The target is a VOC domain-containing protein, or possibly one domain of it, with this sequence: MIVTMTGVRELRLVVTADDYDEALRFYRDVLGLEQRAAFASDGGRVTILEAGRATLEITDPPHAEFIDSVEVGKRVAGHIRVAFEVTDSEGTTRRLEAAGAEVVAEPTRTPWNSLNARLRAPAGLQLTLFQELGE

The starting binder is a nanobody (VHH) of 118 residues: QVQLQESGGGLVQPGGSLRLSCAASGFTKSEFSMSWVRQAPGEGREWVSSISWDGEYKYYADSVKGRFTIARDNVKNTLYLLMDSLKSDDTAVYYCARLKQGFEPISWGQGTQVTVSS

Predicted starting complex, target first:
């Protein structure tokens, strides 16, 4: 079988942060995303961070409500949620909280054997931090 | 590597009962959940139920809650799904699975057919 790969080669999620330095500290320095590049423009700044391997996950509203019921216990998801796999959900939640995130839900076990926390974070993003618990 | 083998499917009348079994091998003890997932003809896969490694946490899809019971026997390394009050909408191939975040499968079995017909 031959799979022809054309079109999309990279996903870039571009977010605008009113407090650029806060967002950069949060995502690069505390969450630990590696800096690929930084540039200045006419009066502006951008930093490109490596965010690991990425996928685009499309859900319908009933699925989003189901996930919120499991992870939070109430409907909280907005239009976009960004999920990061981390090695230590509890520790990362504490570090991100100290760096400015609001903890919406503490790490909790899911039916698919992960430990998931829900946060509101700098740059207006709602985050899921998940830790796989399997071997 | 983990291997999963389902059994116990069959033809049953509406209102009837079945017990599905899943024999797991390739591990002796693991801190992972086990899940049942089903697929009706022409449909996508639908999560049915999950149980934690120690059996303490059990989860059910709303469509089966109150009718299906998940259980595991860690001595026999076997996962069960007890299905009561079966309906025609329960007709599907049932898979035993290990899942990770977002229902992404790590491993799954060959499936066992359940047919509920009047």
């Amino acid at each position: 079988m031959i799979v022809t790969m054309t079109g999309v080669r990279e996903l870039r999620l571009v977010v605008t942060a009113d407090d650029y330095d806060e967002a950069l500290r949060f995502y690069r320095d505390v969450l630990g995303l590696e800096q690929r590049a930084a540039f200045a423009s006419d009066g502006g700044r951008v930093t490109i961070l490596e965010a690991g391997r990425a996928t685009l996950e499309i859900t319908d509203p009933p699925h989003a409500e189901f996930i919120d019921s499991v992870e939070v216990g109430k409907r909280v998801a907005g239009h976009i949620r960004v999920a990061f796999e981390v090695t230590d959900s509890e520790g990362t939640t504490r570090r991100l909280e100290a760096a400015g995130a609001e903890v919406v839900a503490e790490p909790t076990r899911t039916p698919w054997n992960s430990l998931n926390a829900r946060l509101r974070a700098p740059a207006g993003l709602q985050l899921t931090l998940f830790q796989e618990l399997g071997e | 590597q983990v291997q999963l083998q389902e059994s116990g499917g069959g033809l049953v009348q509406p209102g009837g009962s079945l017990r599905l079994s899943c024999a797991a091998s390739g591990f002796t003890k693991s801190e992972f959940s086990m899940s049942w997932v089903r697929q009706a003809p022409g449909e996508g896969r639908e999560w049915v139920s999950s149980i934690s490694w120690d059996g303490e946490y059990k989860y059910y899809a709303d469509s089966v809650k109150g009718r299906f019971t998940i259980a595991r026997d860690n001595v026999k390394n076997t996962l069960y799904l007890l299905m009561d009050s079966l309906k025609s909408d329960d007709t599907a191939v049932y898979y035993c699975a290990r899942l990770k975040q977002g229902f992404e499968p790590i491993s799954w079995g060959q499936g066992t057919q359940v047919t509920v017909s009047s």

Residues are numbered sequentially along each chain, without an antibody numbering scheme. All complexes here are models, and every binding outcome is a prediction drawn from them, not a measurement.

The site centres on a short target loop, P111 and W112, flanked by the strand residues R109, T110, N113, S114 and N116. Close by are a helix carrying F66 and a strand carrying F130 and E132, which runs into the target's C-terminal tail.

In the starting nanobody, S33 of CDR1 rests against target N113. From CDR2, S50 hydrogen-bonds to the backbone of P111, Y57 lies against R109, and Y59 covers T110 and P111, while the framework residue W47 touches F66 and P111. CDR3 places K100 beside target E132, Q101 among W112, S114, N116 and F130, and F103 between W112 and the helix. Each step makes one substitution in the parent, meaning the best design so far, and is judged against it.

The first step is L99W, in CDR3, and computed binding goes down sharply. The leucine only grazes target W112, and with tryptophan in its place the nanobody has no reliable modelled position on the target. A light contact can look like room to grow, but the likely reading is that a rigid indole does not fit here. L99 stays.

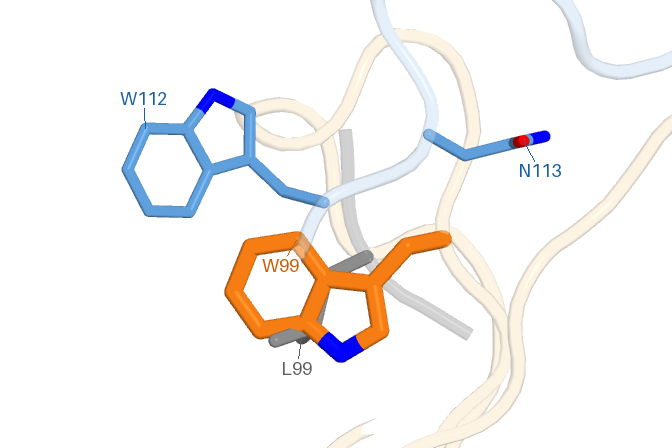
L99W is laid onto the parent's pose near target W112 and N113, with the old side chain in gray, the new one in orange and the target's residues in blue. Only one of the repeated predictions is pictured each time, with dashes for its possible hydrogen bonds; some don't hold up in repeat predictions, and the text doesn't count them.

S33H, in CDR1, is computed to be strongly unfavorable. The small serine sits directly against target N113, whereas the histidine variant yields no trustworthy complex from which to read contacts. An imidazole ring needs much more space than a hydroxyl, so crowding against the target loop is a plausible cause.

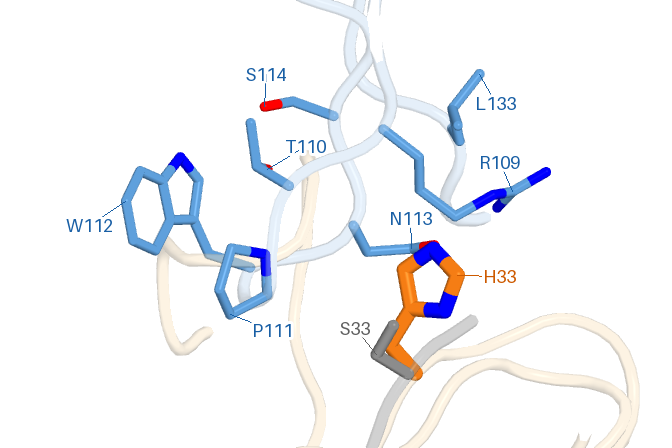
S33H is overlaid on the parent's pose, with target residues R109 through S114 and L133.

With S33N, the modelled interaction also gets much weaker. Asparagine is smaller than histidine and could in principle pair its amide with that of target N113, the serine's neighbour. Yet no dependable binding arrangement emerges, which suggests that even a modest gain in size is too much.

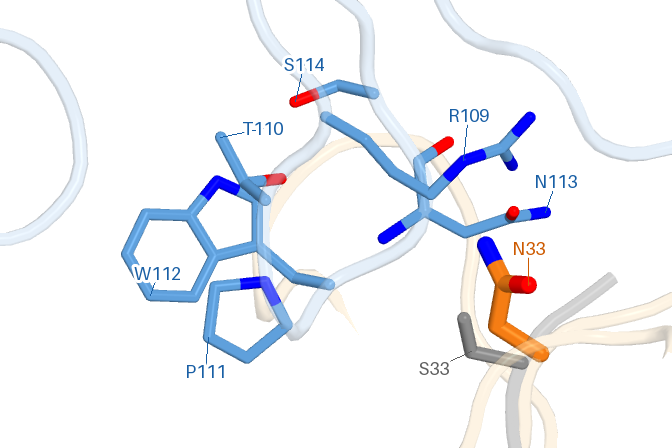
S33N is placed on the parent's pose beside target P111, W112 and N113.

Next comes S33R, and computed binding falls far below that of the parent. Arginine is flexible and can sometimes bend out toward solvent, but replacing the serine next to target N113 with it again leaves the placement of the nanobody uncertain. Three chemically different residues have now fared alike, and their shared bulk is the simplest explanation. The starting design remains the parent.

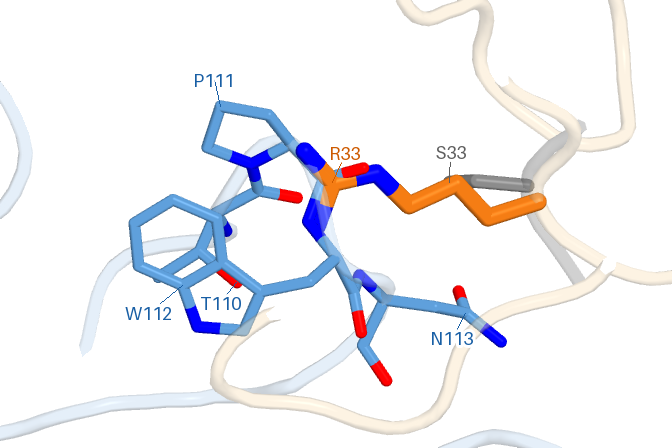
S33R is superimposed on the parent's pose, alongside target T110 through N113.

F103Y, in CDR3, greatly weakens the modelled interaction. The phenylalanine nestles among target H63, F66 and W112, and the tyrosine variant cannot be placed with any certainty. The only difference is a hydroxyl at the tip of the ring. Among these aromatic neighbours it may lack room, or it may lose its water without finding a hydrogen-bond partner.

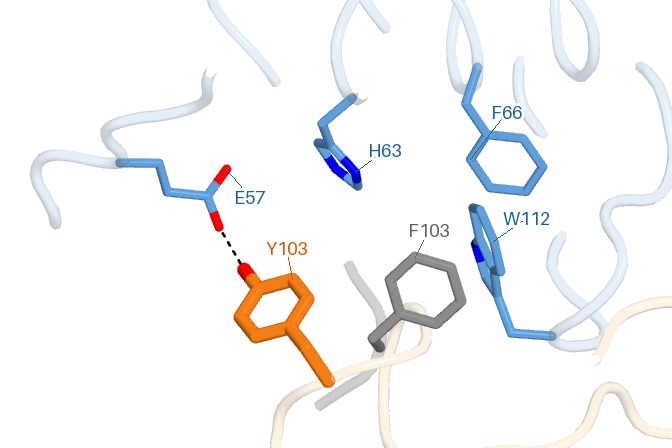
F103Y is shown with target E57, H63, F66 and W112.

For Q101M, also in CDR3, the computed effect is highly unfavorable. The glutamine hydrogen-bonds to target W112, S114 and N116 and lies against W112 and F130, while its backbone bonds to E132. Methionine has a similar reach but no amide, and the variant has no well-defined bound position. This pocket appears to depend on polar pairing that a hydrophobic chain cannot supply.

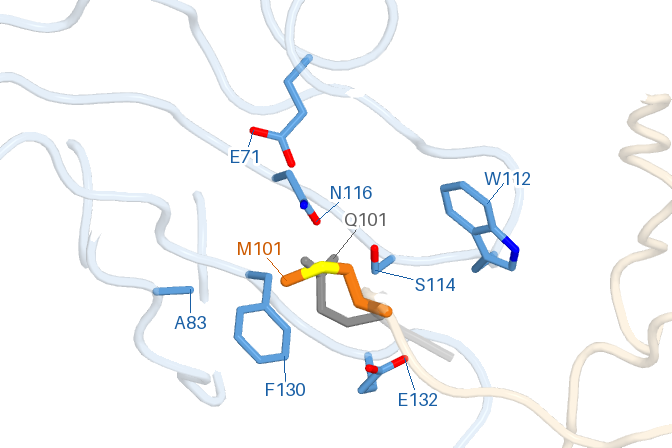
Q101M is shown among target residues including W112, S114, N116, F130 and E132.

Back in CDR1, S33A makes computed binding go up. Where serine touched target N113, alanine rests on W112, and the surrounding contacts rearrange. Binder S52 now meets target P111, and binder W53 lies against R109 and hydrogen-bonds to the backbone of T110. In exchange, binder W47 leaves F66 and P111, and binder S50 loses its hydrogen bond to the P111 backbone.

A small nonpolar side chain probably lets the target loop settle more comfortably against CDR1 and CDR2, which would also fit the results for the three larger residues. Removing one oxygen atom can thus alter contacts well beyond the substituted position. The S33A variant becomes the parent.

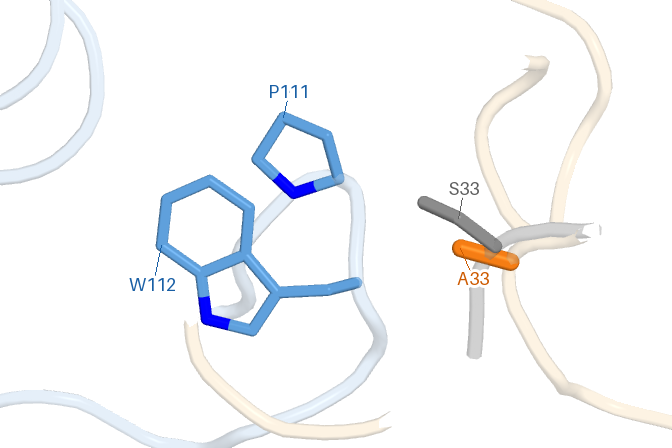
S33A is shown by target P111 and W112, with the old binder laid onto the new pose.

F27N, in CDR1, leaves computed binding about where it was. Neither side chain keeps a lasting contact with the target. Nearby, binder S30 picks up a contact with target G134, but this brings no clear benefit, and the substitution is not carried forward.

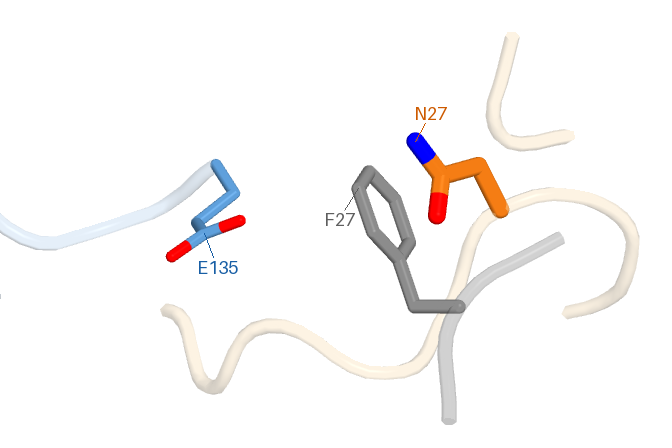
F27N is shown with target E135.

The next step, Y57E in CDR2, is computed to be favorable. In the current parent the tyrosine touches target P111, while the glutamate has no persistent partner, so the contacts do not explain the gain. A longer-range attraction to target R109 is conceivable, though no salt bridge appears. Y57E joins S33A in the parent.

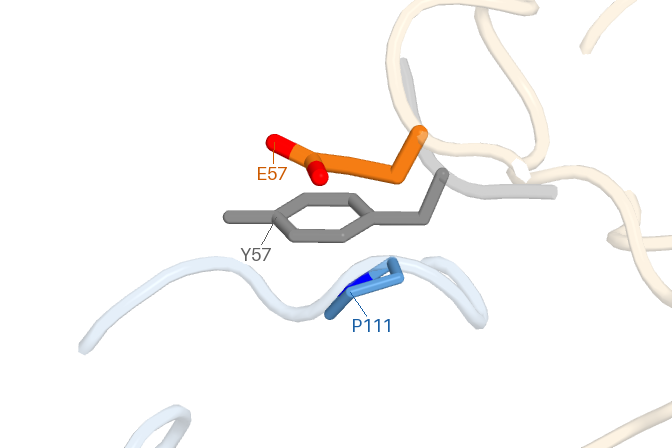
Y57E is shown with target P111.

After K100R, in CDR3, the modelled interaction is essentially unchanged. Lysine lies against target E132, and arginine keeps that contact while forming salt bridges with both E85 and E132. Charged groups must shed some water to pair, and that cost may cancel the attraction. The parent keeps K100.

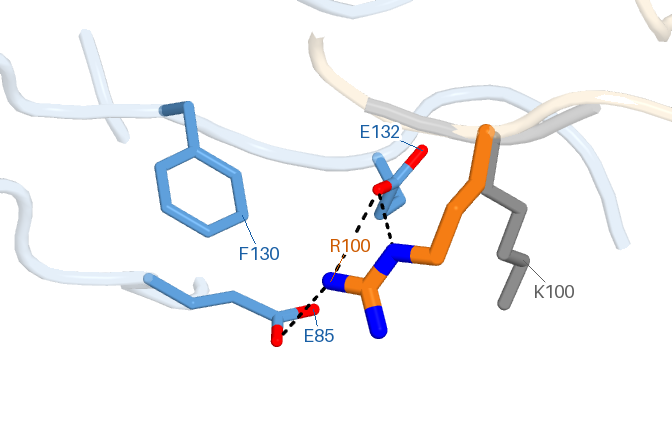
K100R is shown with target E85, F130 and E132.

K29F, in CDR1, strengthens the modelled interaction. Neither the lysine nor the phenylalanine is in regular contact with the target, so the interface offers no direct explanation. Many antibody domains have a hydrophobic residue here that tucks inward and supports CDR1, and phenylalanine may steady the loop in that way. The parent now carries K29F/S33A/Y57E.

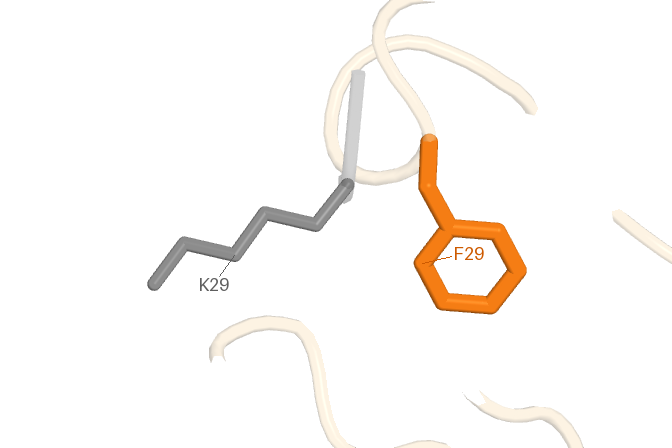
K29F is shown with no target residue close enough to be drawn.

With W53S, in CDR2, computed binding drops steeply. The tryptophan spreads across target R109, P111 and N113 and hydrogen-bonds to the backbone of T110. Serine retains only the main-chain hydrogen bond with P111, which does not involve the side chain. Binder Y59 gains a contact with P111, but that seems a poor replacement for the broad face of an indole. W53 stays.

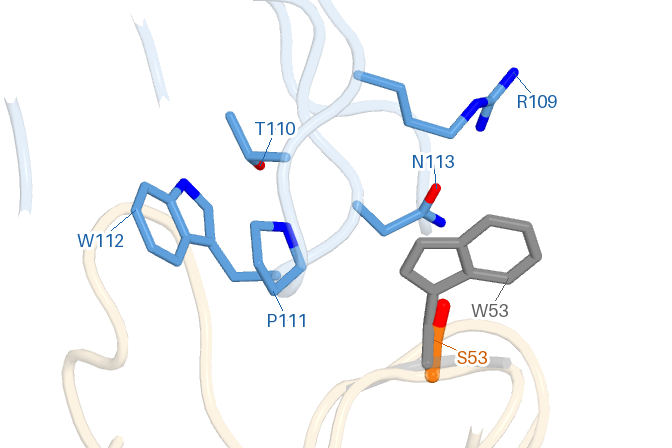
W53S is shown with target R109 through N113.

F32K, in CDR1, is computed to be very unfavorable. The phenylalanine lies on G134 and E135 of the target's tail, whereas lysine touches N113 and G134, and the nanobody shifts on the target. Binder A33, W47 and Y59 gain contacts with target P111, F66 and V70, respectively. Meanwhile, binder S52 leaves P111, and binder E31 loses both its contact with G134 and its hydrogen bond to the E135 backbone.

A positive charge might seem a natural match for an acidic tail, but the ring appears more useful, perhaps as a flat surface on which the tail can rest. The parent keeps F32.

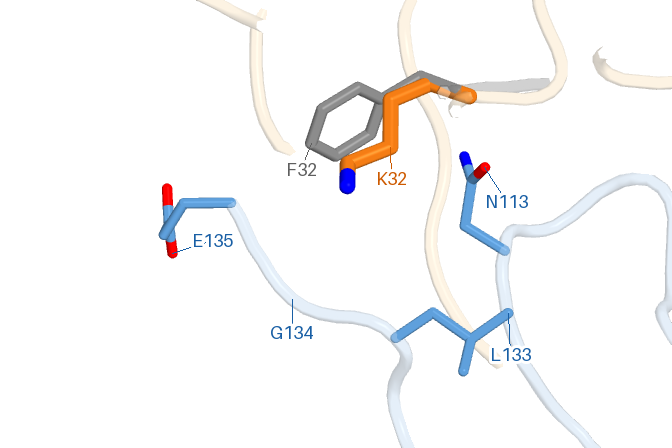
F32K is shown by target N113, L133, G134 and E135, with the old binder laid onto the new pose.

K100R is tried again, now in the parent that includes K29F, and computed binding holds level. As before, arginine adds salt bridges to target E85 and E132 while preserving the lysine's packing on E132. The same result in two backgrounds suggests that these charge pairs have little net value, and lysine is retained.

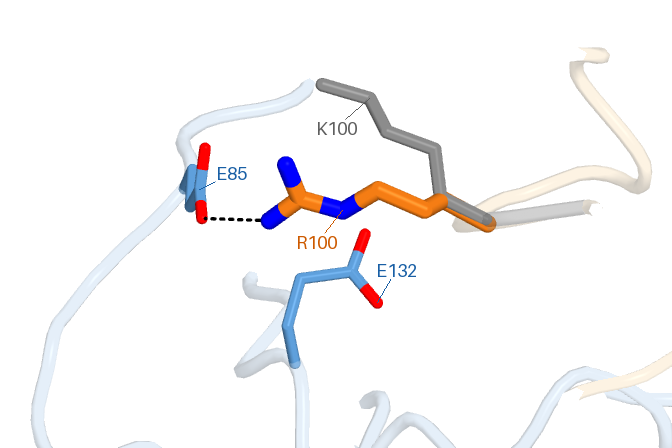
K100R is shown with target E85 and E132.

S52I, in CDR2, makes the modelled interaction far weaker. Both serine and isoleucine touch target P111, and the losses appear in CDR1, where E31 no longer hydrogen-bonds to the backbone of target E135 and F32 no longer touches that residue. The branched side chain may act as a wedge at P111, loosening the hold on the tail, although the contacts only hint at this. S52 stays.

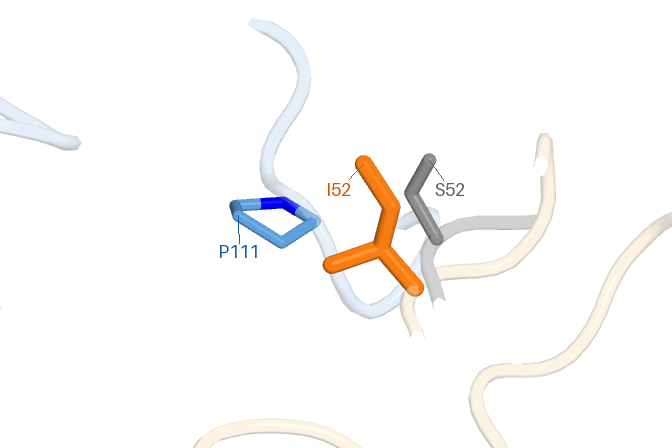
S52I is shown with target P111.

With Q101W, in CDR3, computed binding goes down. Tryptophan keeps the backbone bond to target E132, makes a hydrogen bond to E71 and presses against A83, W112, N116, T128 and F130, but the glutamine's hydrogen bonds to W112, S114 and N116 are gone. The rest of CDR3 adjusts: L99 meets target W112, K100 forms a salt bridge with E85, and F103 trades P111 for H63.

The added contacts may explain why tryptophan costs less than methionine did in an earlier parent. Both results point to the amide's hydrogen bonds as more valuable than filling the pocket, and Q101 is kept.

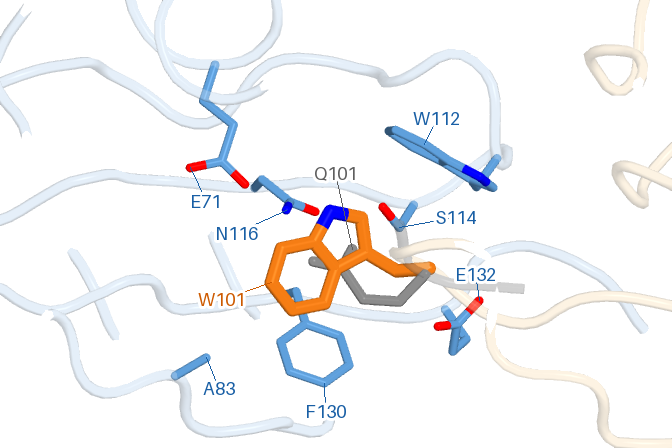
Q101W is shown among target residues including E71, W112, S114, N116 and F130.

The best design overall is K29F/S33A/Y57E, with computed binding far above that of the start and a confidently predicted interface: QVQLQESGGGLVQPGGSLRLSCAASGFTFSEFAMSWVRQAPGEGREWVSSISWDGEEKYYADSVKGRFTIARDNVKNTLYLLMDSLKSDDTAVYYCARLKQGFEPISWGQGTQVTVSS

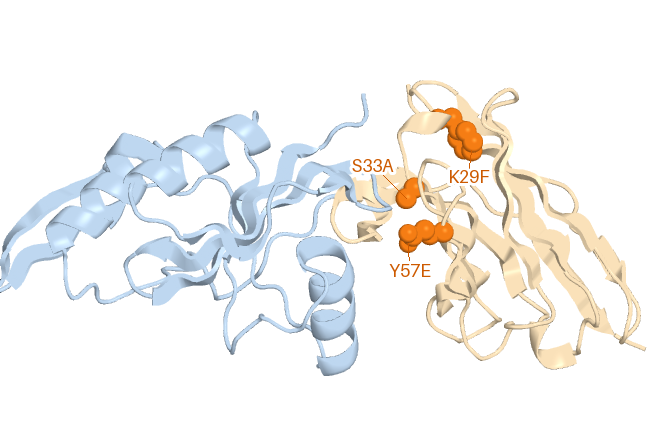
The whole final complex is shown with the target in pale blue, the binder in pale orange and the side chains of K29F/S33A/Y57E as orange spheres.

The predictions favor a binder that closely surrounds the target's P111 and W112 loop. On the binder, that means a glutamine at 101 to hydrogen-bond with target W112, S114 and N116, a phenylalanine at 103 against F66, P111 and W112, and a tryptophan at 53 across R109, P111 and N113. A phenylalanine at binder position 32, helped by E31, holds the target's tail. Between these large groups the models prefer small ones, alanine at 33 and serine at 52. Away from direct contact, they favor phenylalanine at 29 and glutamate at 57, for reasons that remain uncertain.

The changes to avoid, by the same predictions, are added bulk at binder positions 33, 52 and 99, a hydroxyl on the ring at 103, loss of the aromatic side chains at 32 and 53, and a hydrophobic replacement for the amide at 101. Extra salt bridges from position 100 bring no clear computed gain, so close fit and well-placed hydrogen bonds appear to matter more at this site than added charge pairs.